# Mutating a nanobody against protein ninG

The target, protein ninG (possibly one domain of it): MPKRKKSVRSLIKKLDKVFSEFTRKKGAIDGTEKCVTCGVRRPWKELQCGHFISRRHASVRFDSRNVAPQCARCNVFRYGEQYLFGKYVDDTYGVGTADALFEKSRESKKWSIPELEELIEHYNKLNNLDAMKTR

The starting nanobody, numbered sequentially rather than by an antibody scheme: QVQLVESGGGLVQAGGSLRLSCAASGFTFGPPYEYWYRQAPGKEREWVAAISWLGGSTEYADSVKGRFTISRDNAKNTVYLQMNSLKPEDTAVYYCYVDYLRQYWGQGTQVTVSA

A model of the two together, with the target as the first chain:
Amino acid sequence: MPKRKKSVRSLIKKLDKVFSEFTRKKGAIDGTEKCVTCGVRRPWKELQCGHFISRRHASVRFDSRNVAPQCARCNVFRYGEQYLFGKYVDDTYGVGTADALFEKSRESKKWSIPELEELIEHYNKLNNLDAMKTR
Amino acid sequence: QVQLVESGGGLVQAGGSLRLSCAASGFTFGPPYEYWYRQAPGKEREWVAAISWLGGSTEYADSVKGRFTISRDNAKNTVYLQMNSLKPEDTAVYYCYVDYLRQYWGQGTQVTVSA
């Protein structure tokens, strides 16, 4: 049987999944995490991986400063709450971070298979550590 | 235990150069990025530079473009910030930052640039 060939698109989908899990889980306490834009606390599995700059922008799609847990109300029904998200980004990391993400999003990025595989392996490993599993 | 330790700060006159180092212990630098930030007295912490895990992509704040260079040495598990043509407004505590199992910041290293 011919071996199924990996594709950039399929690897991006796989990375999305493990990166989202990591993002929602890493800050959880007793299985719950806070929506960064409204403050509501939910089981981390019920939160979404919100993006400050849309993940259609490949250059920032996997930048950890561009993502945070969000409830469905903020992420879906409030269109991501980008203003509050931007304030969160700069408050958390430092002034100029939100602007740097905007500027980075204007650059093209062509993800390679080796890059994607290394990121997938990285987040899979982190998500499976004992400290992460108990969150 | 995960630690980041910055070094290489000091007092330098305007126009001079310094090279900062950030050494990691308890983990290996890796995906997706490593960062430098700085905080001047009485000001908010601000972003300075970023480097991708593979070292193929670097980014700089406008205020330091052309003067600062971020780099990494995977064998030494260390990230560097080469600072050239230093100005008094570069005076700050410089921090390296990574997001691993949580947000990790180093203790900071003081850079003072005299006129």

Every structure and binding effect described here was predicted by computer, and none was measured.

## Y97N

What Y97N did to predicted binding, relative to the starting design, was reduce it sharply. The binder's Y97, in CDR3, had rested against the target's Y93, and with asparagine there the complex could not be modelled reliably. A short, polar amide was probably a poor substitute for a ring beside another aromatic ring. The starting design remained the baseline.

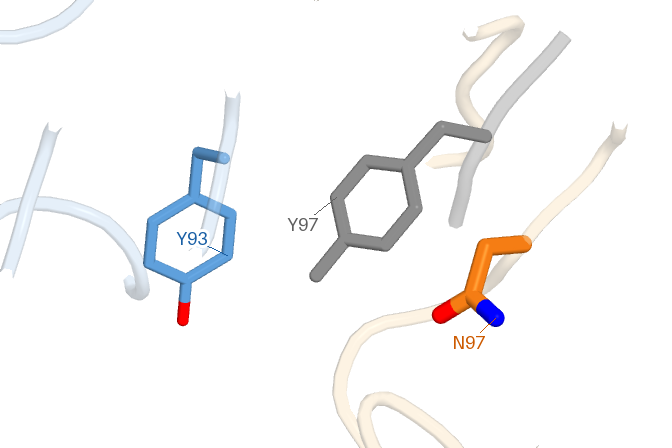
Y97N beside the target's Y93, with the old side chain in gray, the new one in orange and the target in blue. Each close-up shows one of several predicted models, with close polar atoms joined by dashes; a bond that most other predictions lack is treated as absent in the text.

## G55D and L101Y

For the mutant with G55D and L101Y, binding was expected to be stronger than the baseline's. In CDR2, G55 had made no lasting contact, whereas D55 formed a salt bridge with the target's K109, despite lying near the target's negatively charged E115. In CDR3, Y101 kept the leucine's contacts with target residues L129 and M132 and its backbone hydrogen bond to R135, and also reached A131.

Elsewhere, the binder's Y37 gained a hydrogen bond to the target's R65, and its L54 settled against the target's W111 and L119, while its E59 lost a salt bridge to the target's K104. The new charge pair and the broader ring may both have helped, but neither was tested alone. Both were carried into the new baseline.

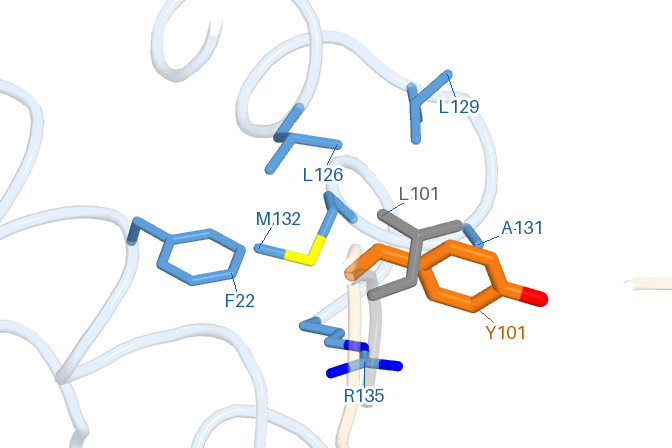
L101Y among the target's F22, L126, L129, A131, M132 and R135.

## G30S

Carrying G30S, the binder was predicted to attach more firmly. The glycine, in CDR1, had no stable contact, and the serine only grazed the target's H122. The larger change was in its neighbours: the binder's P31 gave up its hold on the target's L119 and H122, while F29 came to lie against the target's H122 and K125, and P32 against the target's L119. Serine is less flexible than glycine, so it may have favored a better-fitting loop shape. G30S joined the baseline.

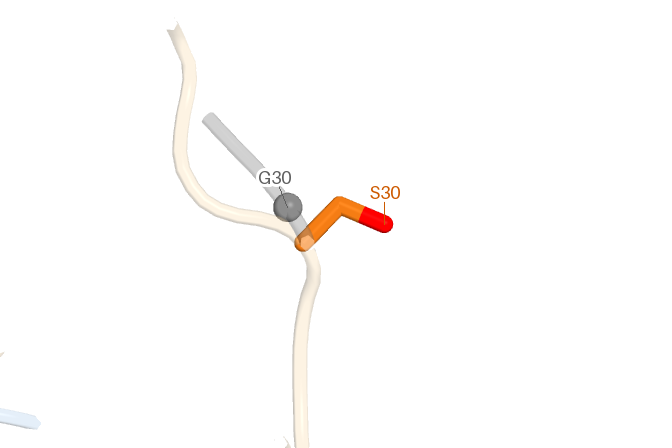
G30S, with no target residue near enough to be drawn.

## Y100D

The Y100D mutant's predicted affinity fell steeply. In CDR3, Y100 had lain across the target's H122 and L126, but aspartate only brushed those two and F22. The binder also shifted, losing the hydrogen bonds from its Y37 to the target's R65 and from its R45 to the backbone of the target's Y93, along with D99's packing against the target's S64. A small, charged side chain seemed ill suited to this largely nonpolar patch, and Y100 stayed.

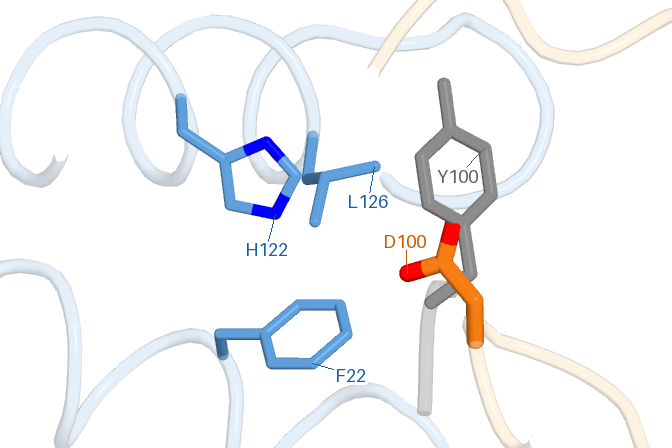
Y100D near the target's F22, H122 and L126.

## F29L and P32A

Let's talk about F29L with P32A. Together, these CDR1 mutations badly hurt predicted binding. L29 touched the same target residues as the phenylalanine had in this comparison: H122, K125 and L126. P32 had sat against the target's L119 and H122, whereas A32 merely skimmed them and Y123. The binder's Y100 also traded the target's H122 for L129. Two smaller side chains may have loosened the fit along this helix, though their shares could not be separated. Neither was kept.

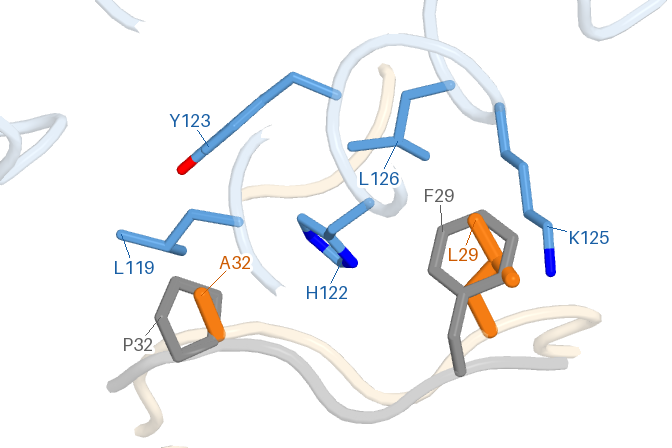
F29L and P32A with the target's L119, H122, Y123, K125 and L126.

## E59Y

What E59Y did to modelled binding was improve it. In CDR2, E59 had leaned on the target's K104 but sat close to the target's E107, another negative charge. Tyrosine kept the K104 contact, packed against E107 and formed a hydrogen bond with it. The gain plausibly came from turning a repulsive neighbour into a partner. This mutant became the baseline.

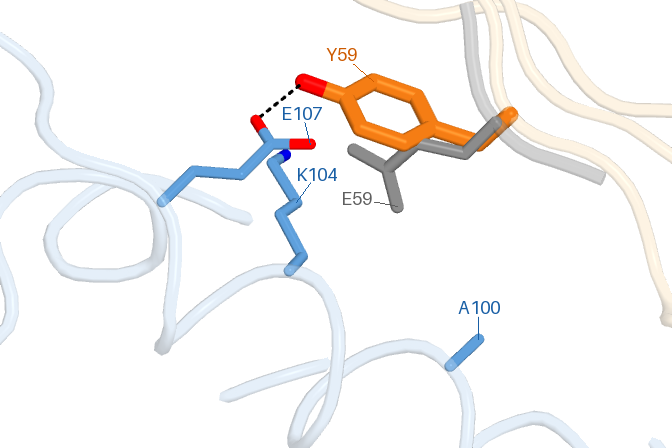
E59Y with the target's A100, K104 and E107.

## D99E

For D99E, the expectation was much weaker binding than the baseline's. D99, in CDR3, had formed a salt bridge with the target's K26 while touching and hydrogen-bonding to the target's S64. The mutant yielded no trustworthy bound structure. Glutamate has the same charge with one more methylene group, which suggests that the site depended on exactly where the carboxylate sat. D99 was retained.

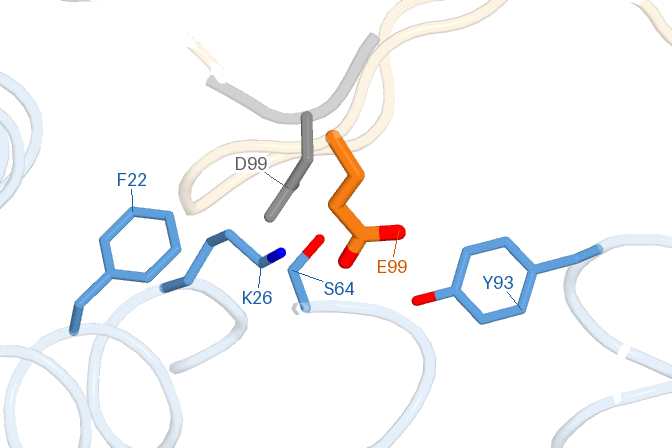
D99E laid onto the baseline's pose, with the target's F22, K26, S64 and Y93.

## L54K

With L54K, the binder was predicted to hold on far less firmly. L54, in CDR2, had nestled against the target's W111 and L119, and the lysine mutant could not be placed on the target with any certainty. Those two hydrophobic side chains probably made poor company for a charged amine. The mutation was dropped.

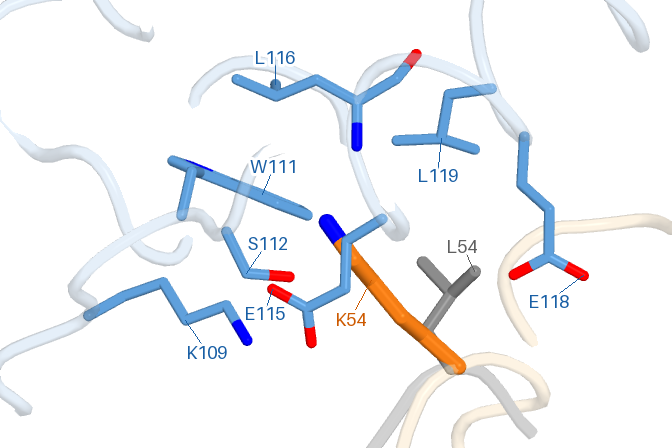
L54K laid onto the baseline's pose, with target residues including K109, W111, E115 and L119.

## F29V and E34M

Computed affinity decreased greatly when F29V and E34M were made together in CDR1. F29 had contacted the target's H122 and K125, and V29 touched both as well as L126. The binder's position 34 had no consistent contact as either glutamate or methionine. The contacts therefore did not explain the loss, and this mutant alone could not show which mutation caused it. The baseline was unchanged.

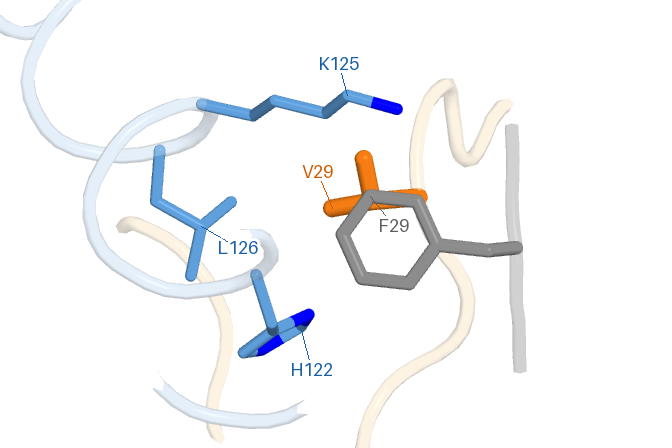
F29V in the mutant that also carried E34M, with the target's H122, K125 and L126.

## F29V

Now consider F29V by itself. It hurt predicted binding severely, so it needed no help from E34M to do so. Valine still touched the target's H122 and K125, just as phenylalanine had. Having the same neighbours need not mean fitting them equally well: a broad ring can likely cover a histidine and the carbon stalk of a lysine better than a short, branched side chain can. F29 stayed.

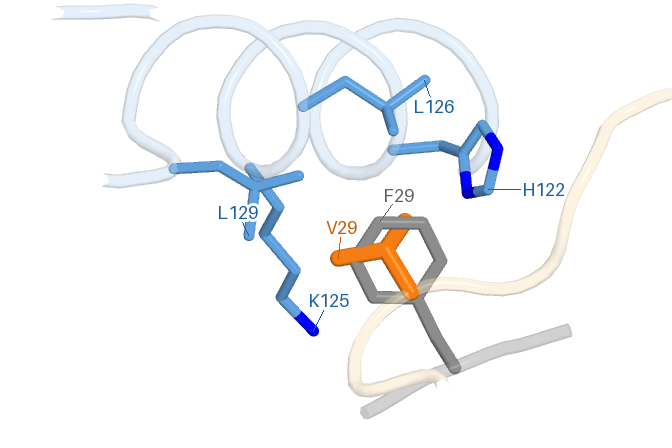
F29V with the target's H122, K125, L126 and L129, and the old binder laid onto the new pose.

## E34M

What E34M alone did to predicted binding was reduce it, though less drastically than F29V. Neither side chain made steady contact with the target, so the interface offered no direct explanation. An effect on the binder's own shape was possible but not shown. The baseline kept E34.

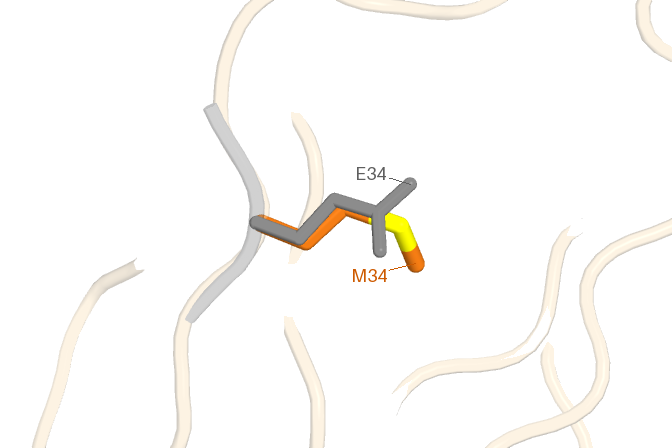
E34M, with no target residue within drawing range.

## P31V

For the P31V mutant, binding was expected to be far weaker than the baseline's. P31 had only a glancing contact with the target's H122, and valine had none that persisted. So small a difference hardly accounted for the result. Proline restricts the backbone, and it may have held CDR1 in a shape that presented its neighbours to the target. P31 was left in place.

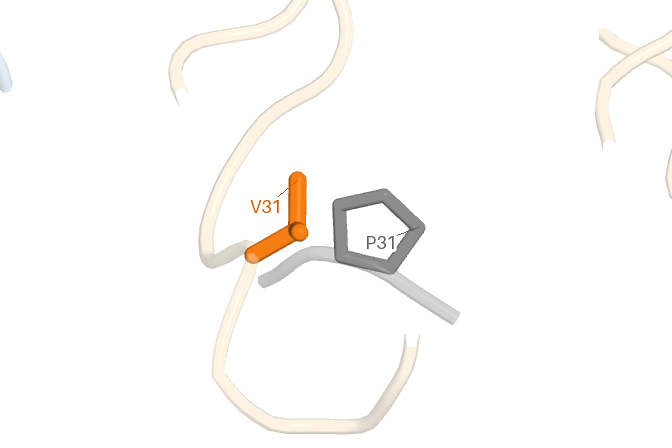
P31V, with the old binder laid onto the new pose and no target residue close enough to draw.

## D99G

Carrying D99G, the binder was predicted to attach much less firmly. Glycine removed the side chain that had paired with the target's K26 and hydrogen-bonded to its S64, and no dependable model of the complex emerged. Taken with D99E, this suggested a need for an acidic group at aspartate's particular reach. The mutation was discarded.

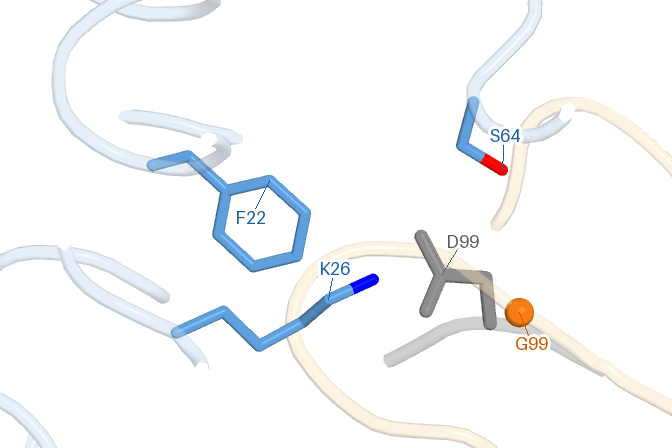
D99G laid onto the baseline's pose, with the target's F22, K26 and S64.

## F29Q

The F29Q mutant's modelled affinity dropped a long way. Without the ring that had lain against the target's H122 and K125, the binder's position was too uncertain to read new contacts from. Glutamine is longer than valine but polar and flexible, and its poor showing fitted the idea that this spot favored a broad aromatic surface. The baseline stood.

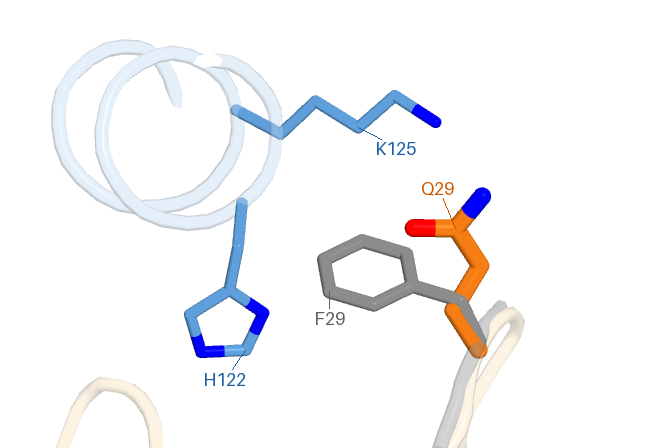
F29Q laid onto the baseline's pose, with the target's H122 and K125.

## F29V and P32V

Let's turn to F29V with P32V. The pair did heavy damage to predicted binding. V29 touched the target's H122 and K125 and added L126, while V32 kept the proline's contacts with the target's L119 and H122. The binder's Y33 and D99 even gained hydrogen bonds, to the target's K104 and Y93 respectively, and its L54 reached the target's E115.

These extra contacts did not rescue the design. F29V was already very costly alone, so the effect of P32V remained unclear. Neither was carried forward.

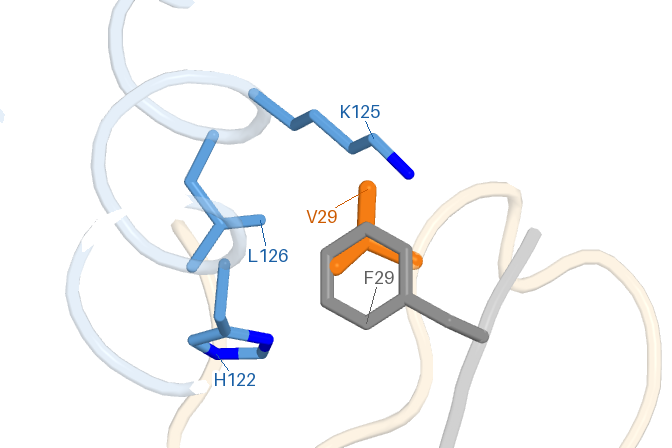
F29V in the mutant that also carried P32V, with the target's H122, K125 and L126 and the old binder laid onto the new pose.

## F29V and D99E

What F29V with D99E did to computed binding was weaken it greatly. V29 stayed in touch with the target's H122 and K125. E99 kept the salt bridge to the target's K26 but lost the aspartate's packing and hydrogen bond with S64, and the binder's Y59 lost its hydrogen bond to the target's E107. Each mutation had fared badly alone, and this structure hinted at why glutamate did: it could satisfy the lysine without also fitting the serine. Both were rejected.

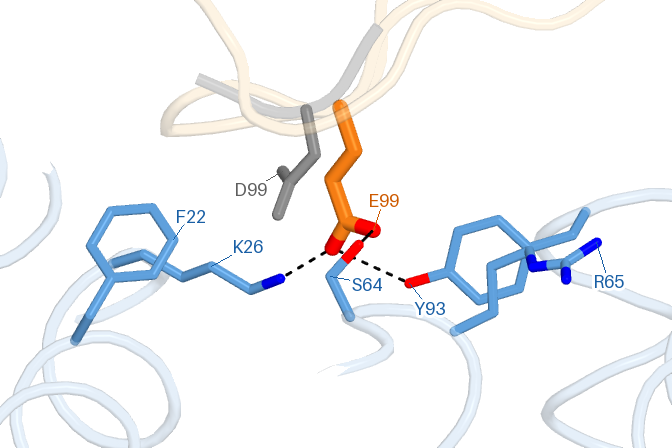
D99E in the mutant that also carried F29V, with the target's F22, K26, S64, R65 and Y93.

## The design with G30S, G55D, E59Y and L101Y

The best design carried G30S, G55D, E59Y and L101Y. It was predicted to bind far better than the starting nanobody, and its interface was modelled with confidence.

Its sequence: QVQLVESGGGLVQAGGSLRLSCAASGFTFSPPYEYWYRQAPGKEREWVAAISWLDGSTYYADSVKGRFTISRDNAKNTVYLQMNSLKPEDTAVYYCYVDYYRQYWGQGTQVTVSA

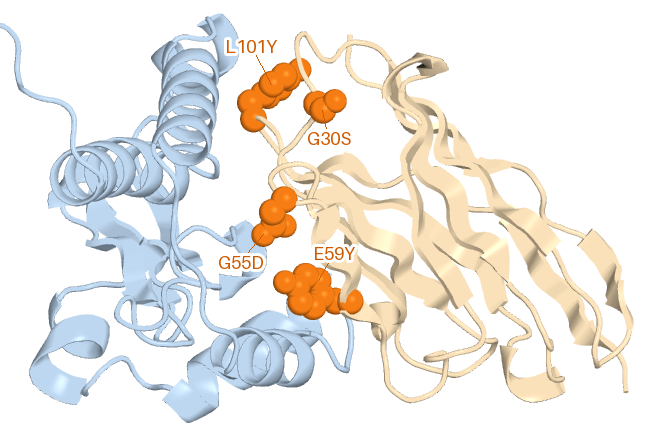
The final complex, with the target in pale blue, the binder in pale orange and the side chains changed by G30S, G55D, E59Y and L101Y as orange spheres.

## What ninG wanted from a binder

The predictions favored large aromatic or hydrophobic side chains at several binder positions: F29 on the target's H122 and K125, Y100 on its H122 and L126, Y97 on its Y93, and L54 on its W111 and L119. In CDR1 they also preferred S30 and P31, probably for loop shape, and E34, for unclear reasons. P32 sat against the target's L119 and H122 but was never changed alone.

Among polar contacts, they favored aspartate at binder position 99, meeting the target's K26 and S64, and a neutral tyrosine at 59, beside its E107. D55, facing the target's K109, and Y101, on its L129, A131 and M132, were favored as a pair. The binder's Y35, Y37, E44 to W47, Q103 and W105 completed the interface around the target's D63, R65 and T92 to A100, but went untested.

The predictions argued against shrinking the aromatic contacts, putting charges on the hydrophobic patches, leaving an acid beside the target's E107, and lengthening or removing the side chain of the binder's D99.